# Side-chain changes in a nanobody against a bacterial thioredoxin-like protein

The nanobody covers one helix and the neighbouring loops of its target, a bacterial thioredoxin-like fold domain-containing protein. On this surface a phenylalanine and a methionine form a hydrophobic patch, bordered by charged side chains and a stretch of accessible backbone. All structures and binding outcomes described here are computed, and none is measured.

Target sequence: MKIQILGMGCSKCHILFNNTQAALQELGLPAELEKVEDFDRIAQAGVLQTPALRVDGKVILSGQTATVERLKSLLADCQSASSPSGNAQAKH

Starting nanobody: QLQLVESGGGLVQAGGSLRLSCTASGSVDYMGWFRQGPGKEREFVAYIKVGDGSTYYADSVKGRFTISRDNAKNTLYLQMNSLKSEDTAVYYCAALSYAPDGLIVWGKGTRVTVSS

Modelled complex:
């Protein structure tokens, strides 16, 4: 599972990143968590407002934060919907 | 409400030059160009960081395209030289404003056609 927080360091960006990290820890979920702060990568993702939460290439949230509990639910749903075929991307 | 208006698209022969413009209606922190060719996904072309003037280019346009900005006019330019048929695309201006939380705005696009 590859998780990206797309944003340029705004207050909502920090909240979303921290809460996503906490949700992953509470779930015990082995996922790659990355901050994406480059304009070209953020704009290419097609979101209209940051922060955005992107899981395995799909934008789940945009222009908002979420509570740790909501993020745990969203991430659990993503885990259920995806193939268990993780690969070498686990390093980054 | 932040808006972007592109202009300067048109028909040009291979090897020719064209200059695109994009005017922003409000304060922006990043501006850039993307393009979508026939049957292709949208791809990055170039961007500029407004605060310090730093520029970044996709490898496919380095040495041929120059991005620049007139801060007084709040206008972004893309000088396109040595145009090739593969540069045929709709060119979109995009901008990011930090205030308040990273608003990303796209223009409606301007068409560039490079003929052989």
């Amino acid at each position: 599972m590859k998780i990206q927080i797309l944003g340029m360091g705004c207050s909502k960006c920090h909240i979303l990143f921290n809460n996503t990290q906490a949700a992953l820890q509470e779930l015990g979920l082995p996922a790659e968590l990355e901050k994406v702060e480059d304009f070209d990568r953020i704009a290419q993702a097609g979101v209209l407002q940051t922060p955005a939460l992107r899981v395995d290439g799909k934008v789940i949230l945009s222009g908002q934060t979420a509570t740790v509990e909501r993020l745990k639910s969203l991430l659990a749903d993503c885990q259920s919907a995806s193939s268990p075929s993780g690969n070498a991307q686990a390093k980054h | 409400q932040l808006q972007l208006v592109e202009s300067g698209g048109g028909l040009v022969q291979a090897g020719g030059s064209l200059r695109l413009s994009c005017t922003a209606s409000g304060s922006v922190d990043y501006m850039g160009w993307f393009r979508q060719g026939p049957g292709k996904e949208r791809e990055f072309v170039a961007y500029i960081k407004v605060g310090d003037g730093s520029t970044y280019y996709a490898d496919s346009v380095k040495g041929r395209f120059t991005i620049s900005r007139d801060n007084a006019k709040n206008t972004l330019y893309l000088q396109m030289n040595s145009l090739k048929s593969e540069d045929t695309a709709v060119y979109y201006c995009a901008a990011l404003s930090y205030a308040p939380d990273g608003l990303i705005v796209w223009g409606k696009g301007t068409r560039v056609t490079v003929s052989s």

Numbering runs sequentially along each chain, without an antibody scheme. At the start, binder Y30 and L96 lie against target M8 and F39, and binder Y98 also reaches M8. Binder F34, R42, F44, Y47 and W106 meet the target helix at F39, D40, A43 and Q44. In the binder's CDR3 loop, G102 and I104 pair backbone to backbone with target T50 and L48, while D101 forms a salt bridge with target K12. Each design is made from the best so far, the baseline, and compared with it.

1. Y30I/G102D ranks higher than the start and becomes the baseline. Binder I30 covers target M8 and F39, as the tyrosine did. D102 keeps the backbone pairing with target T50, rests against that residue, and takes over the salt bridge to target K12 from binder D101. Binder D101 and L103 now engage target Q49, and binder A94 meets target F39. Either change could be responsible for the gain.

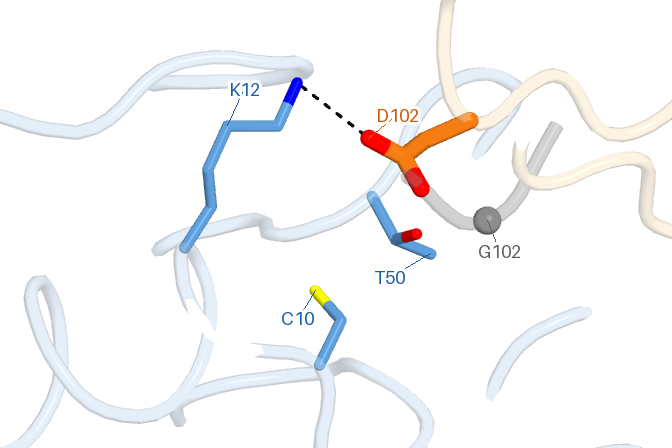
G102D is shown near target C10, K12 and T50, with the old side chain gray, the new one orange and target residues blue. These views use one predicted model apiece and draw its polar contacts as dashes; the text follows the consensus of the predictions, so the two can differ.

2. With Y98R/D102G/I104L, computed binding goes up, and all three changes are carried forward. R98 gives up the tyrosine's steady contact with target M8, and G102 loses the salt bridge to target K12. At binder position 104, leucine keeps the backbone bond to target L48 and the contact with F39, but leans toward A43 instead of V47 and L48. A better fit against the helix may outweigh the losses, though the changes are not separated.

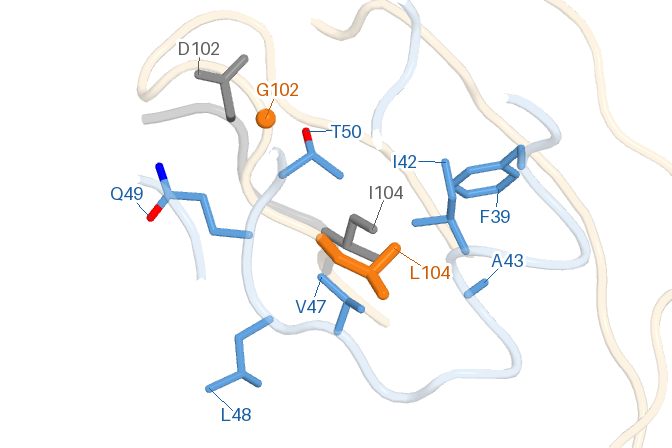
I104L and D102G are shown with target F39, A43, V47, L48 and T50.

3. L103D/L104F is a far poorer predicted binder, so the baseline stays. The leucines it replaces touch target Q49 (from 103) and target F39 and A43 (from 104). The variant cannot be placed reliably, so its contacts are unknown. Added charge and added bulk beside the backbone pairing are both plausible causes.

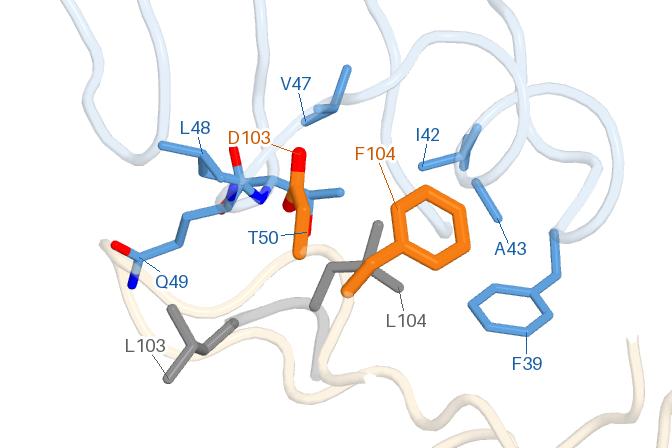
L103D and L104F are laid onto the earlier design's pose beside target F39, A43, L48 and Q49.

4. A94V/D101N leaves computed binding about level and is not kept. V94 touches target F39 just as alanine does. N101 exchanges a backbone hydrogen bond to target Q49 for hydrogen bonds to target K12 and the G63 backbone. Binder L104 gains target I42 and L48, while binder F34 loses target F39 and binder L103 loses target Q49. The gains and losses may simply cancel.

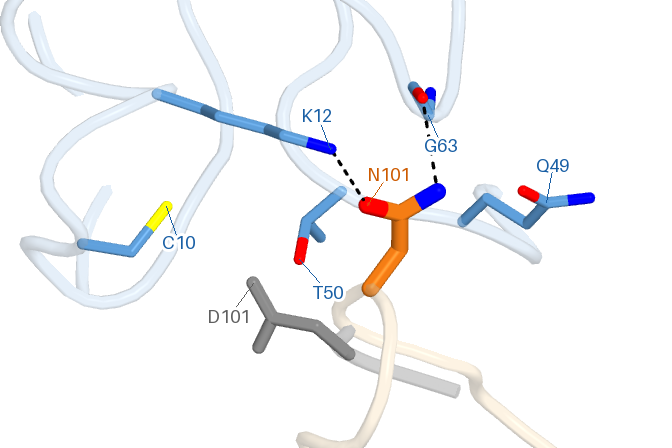
D101N is shown among target K12, Q49, T50 and G63.

5. L96F/G102N is predicted to boost binding and gives the new baseline. F96 meets the same target residues as leucine, M8 and F39, but an aromatic ring offers a broader face to both the sulfur and the phenyl group. N102 retains the backbone pairing with target T50 and adds packing against it, and binder L104 gains contact with target L48. Both changes could plausibly tighten the fit.

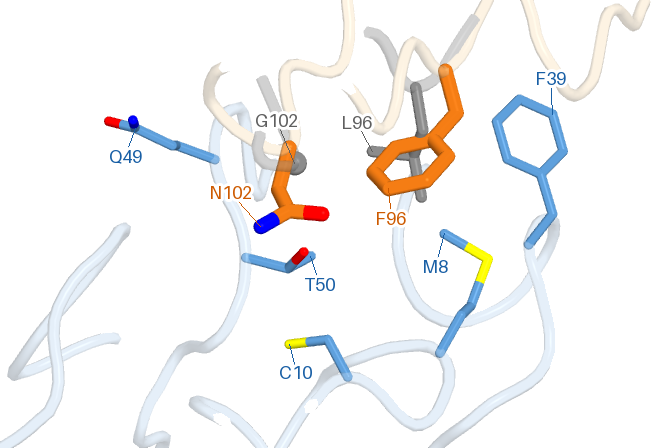
L96F and G102N are shown with target M8, F39 and T50.

6. For N102G/L103E, the predicted effect is negative, and the design is set aside. Glycine keeps the backbone bond to target T50 but loses the packing there. E103 only grazes target L48, where leucine lay against target Q49. Binder D101 also leaves Q49 for a salt bridge with target K12, which apparently does not make up for the looser contact with the target loop.

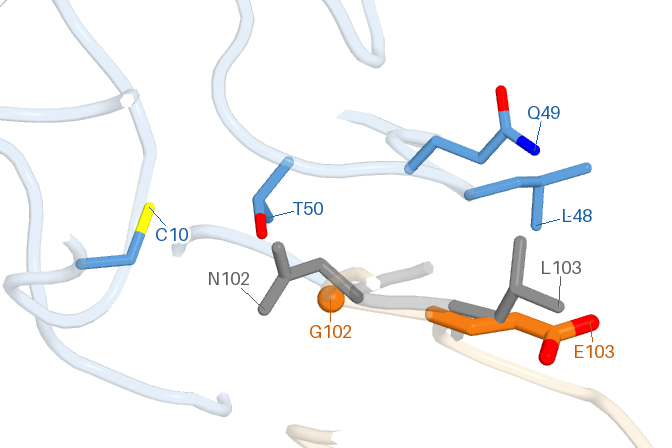
N102G and L103E appear beside target L48, Q49 and T50.

7. V28T/N102G ranks lower than the baseline. Neither valine nor threonine at binder position 28 makes a lasting contact with the target. G102 again loses the packing on target T50, binder D101 switches to target K12, and binder L103 comes off target Q49. The resemblance to design 6 points to the loss of asparagine, though neither design tests it alone.

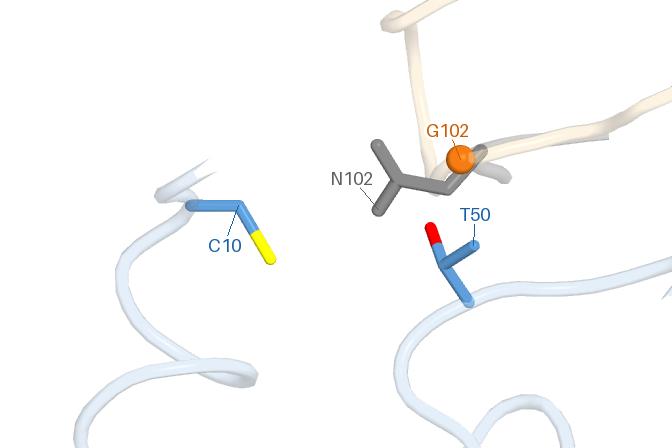
N102G is shown next to target C10 and T50.

8. Y47R/A95W sends computed binding sharply down. In the baseline, binder Y47 lies across target F39 and D40, and binder A95 just brushes F39. Arginine might seem a natural partner for that aspartate, but no dependable complex emerges. Losing the tyrosine ring or forcing tryptophan into a small site could each disrupt the interface.

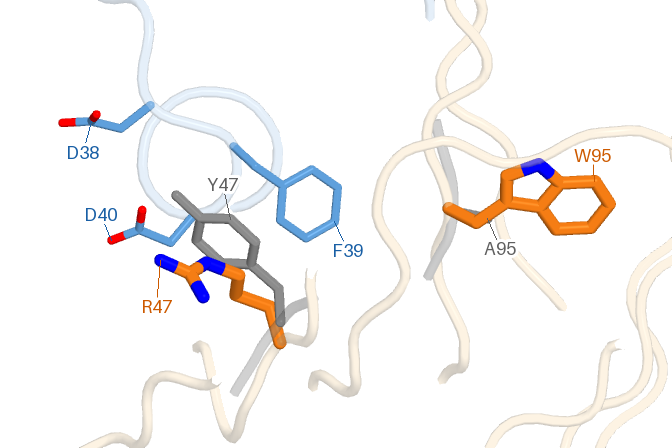
Y47R and A95W are shown with target D38, F39 and D40.

9. N102G/L104F ranks far lower. F104 keeps the backbone bond to target L48 and extends leucine's contacts with target F39, A43 and L48 to M8, I42 and T50. G102 comes with the same rearrangement as in design 7. The larger drop here suggests that the ring is too bulky for this site, even though it touches more of the target.

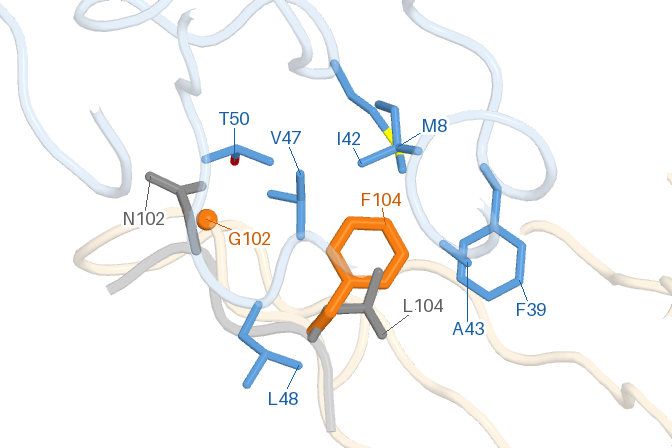
N102G and L104F appear with target M8, F39, I42, A43, L48 and T50.

10. I30Y/F96A is predicted to diminish binding greatly. Both positions still touch target M8 and F39, and binder R98 now lies against M8, while binder D101 loses its bond to target Q49. The contact partners change little, but a methyl group covers much less than a phenyl ring. I suspect that the patch is underfilled, with a possible further cost from the returning tyrosine.

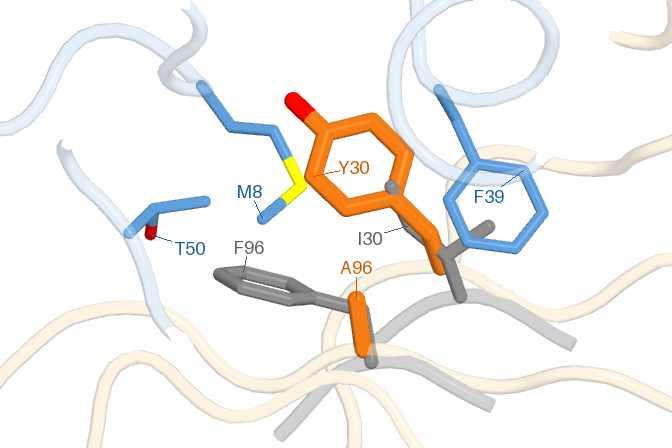
I30Y and F96A are shown against target M8, F39 and T50.

11. A95V/F96I is a poorer predicted binder. V95, like alanine, scarcely reaches target F39. I96 holds on to F39 but loses target M8, so the shorter, branched side chain seems less able to span the patch. Binder P100 gains a backbone bond to target K12, while binder R42 and Y47 lose their respective contacts with target Q44 and D40.

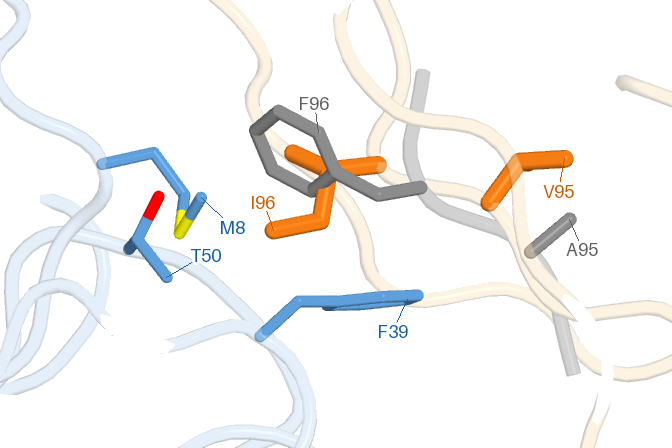
A95V and F96I are drawn near target M8, F39 and T50.

12. The predicted effect of G32R/R98Q/N102Q is strongly negative. In the baseline, binder G32 and R98 only skim target F39 and M8, respectively, and N102 sits against target T50. The variant has no trustworthy placement to explain the drop. A long, charged arginine replacing glycine so near the hydrophobic patch is a reasonable suspect, but either glutamine may contribute.

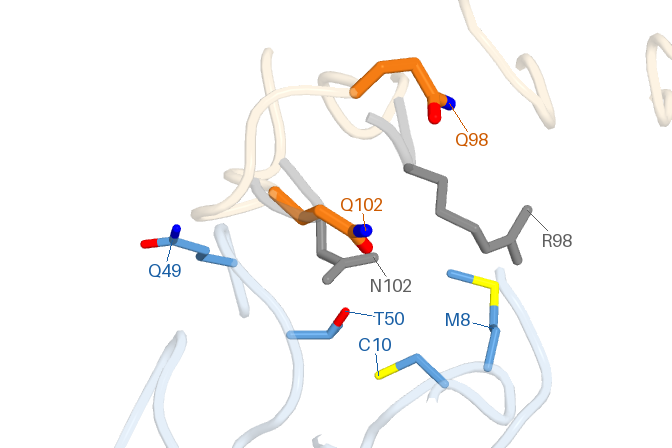
R98Q and N102Q are overlaid on the earlier design's pose with target M8, Q49 and T50.

13. With I30F/A95V, computed binding goes down. F30 touches target M8 and F39 as isoleucine does, and V95 remains at the fringe of F39, so the contacts do not explain the result. A95V also occurs in design 11, and the cost could lie there as easily as in the new ring.

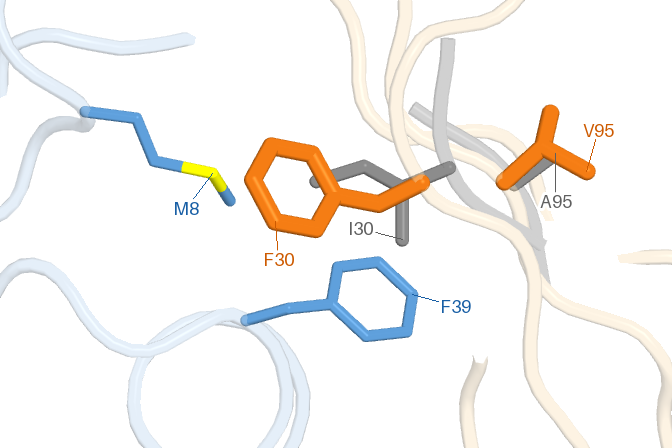
I30F and A95V are shown beside target M8 and F39.

14. I30T/L103K ranks far below the baseline. Threonine, smaller and more polar than isoleucine, keeps target F39 but loses M8. K103 still lies along target Q49, yet binder D101 loses its bond there. Binder N102 stops packing against target T50, which binder F96 now touches. Both poorer cover of the methionine and a disturbed CDR3 may matter.

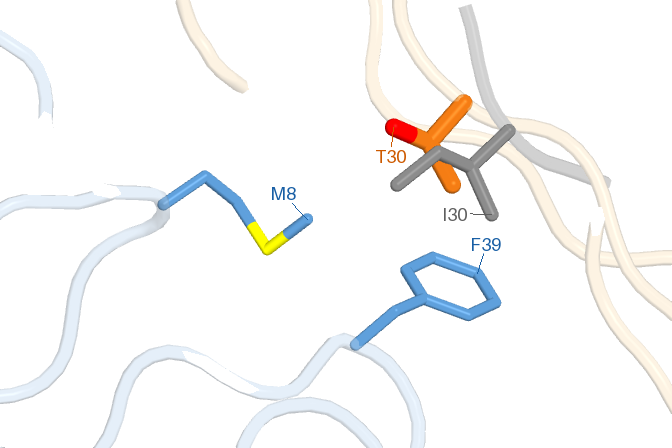
I30T is shown with target M8 and F39.

15. G32L/Y47W/L103T is a much poorer predicted binder. It enlarges two binder residues beside target F39 and replaces the leucine that rests on target Q49. The modelled complex is too uncertain to read contacts from. Crowding around F39 would fit this result as well as designs 8 and 12, but remains an inference.

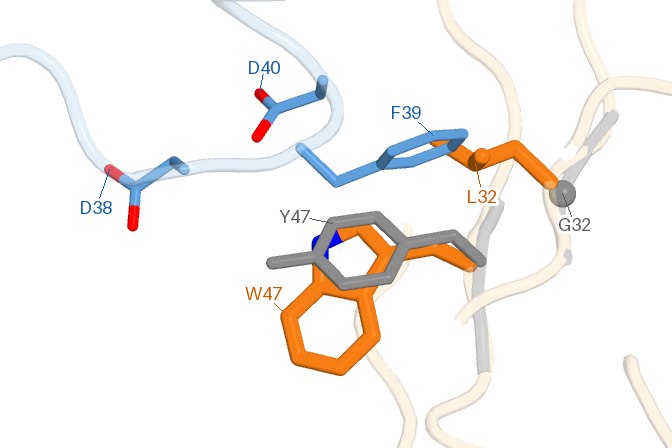
G32L and Y47W are placed on the earlier design's pose near target D38, F39 and D40.

16. N102D/L104A brings computed binding down steeply, and the baseline stands. No reliable pose shows what becomes of the backbone bonds to target T50 and L48. Aspartate at binder position 102 is tolerated in design 1, so suspicion falls more on A104, which is probably too short to replace leucine against target F39, A43 and L48.

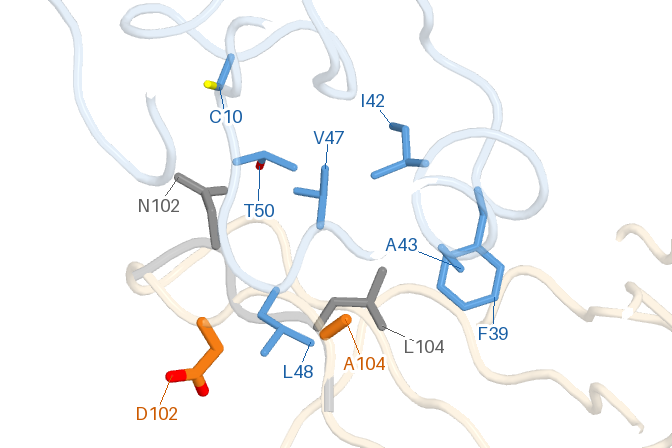
N102D and L104A are laid onto the earlier design's pose with target F39, A43, L48 and T50.

The best overall is design 5, a far better predicted binder than the start, with a confidently modelled interface. It carries Y30I/L96F/Y98R/G102N/I104L.

Final nanobody: QLQLVESGGGLVQAGGSLRLSCTASGSVDIMGWFRQGPGKEREFVAYIKVGDGSTYYADSVKGRFTISRDNAKNTLYLQMNSLKSEDTAVYYCAAFSRAPDNLLVWGKGTRVTVSS

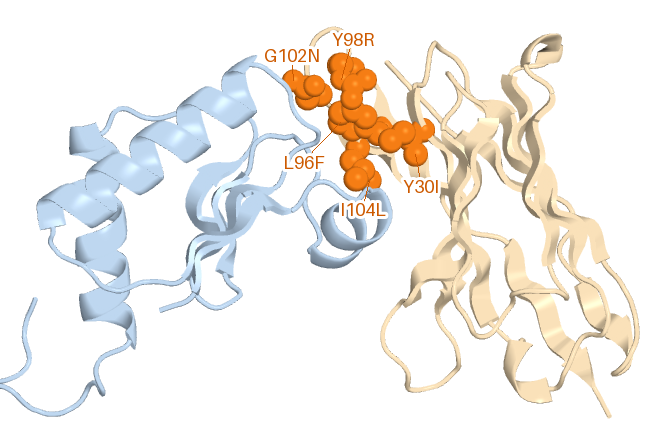
The whole final complex shows the target in pale blue and the binder in pale orange, with side chains that differ from the start as orange spheres.

The predictions favor a binder that covers target M8 and F39 with well-sized hydrophobic side chains: isoleucine at binder position 30 and phenylalanine at 96, with leucine at 104 against target F39, A43 and L48. They also favor backbone pairing from binder 102 and 104 to target T50 and L48, with binder N102 resting on T50 and binder D101 and L103 engaging target Q49. Binder F34, R42, F44, Y47 and W106 hold the helix, though among them only Y47 is varied.

Because the changes come in groups, the cautions are inferences. Designs rank lower with alanine or isoleucine at binder position 96, alanine or phenylalanine at 104, a ring or threonine at 30, a polar or charged residue at 103, larger residues at 32 or 95, or arginine or tryptophan at 47. A salt bridge to target K12 appears dispensable, and predicted binding seems to depend more on a close hydrophobic fit beside the paired backbone.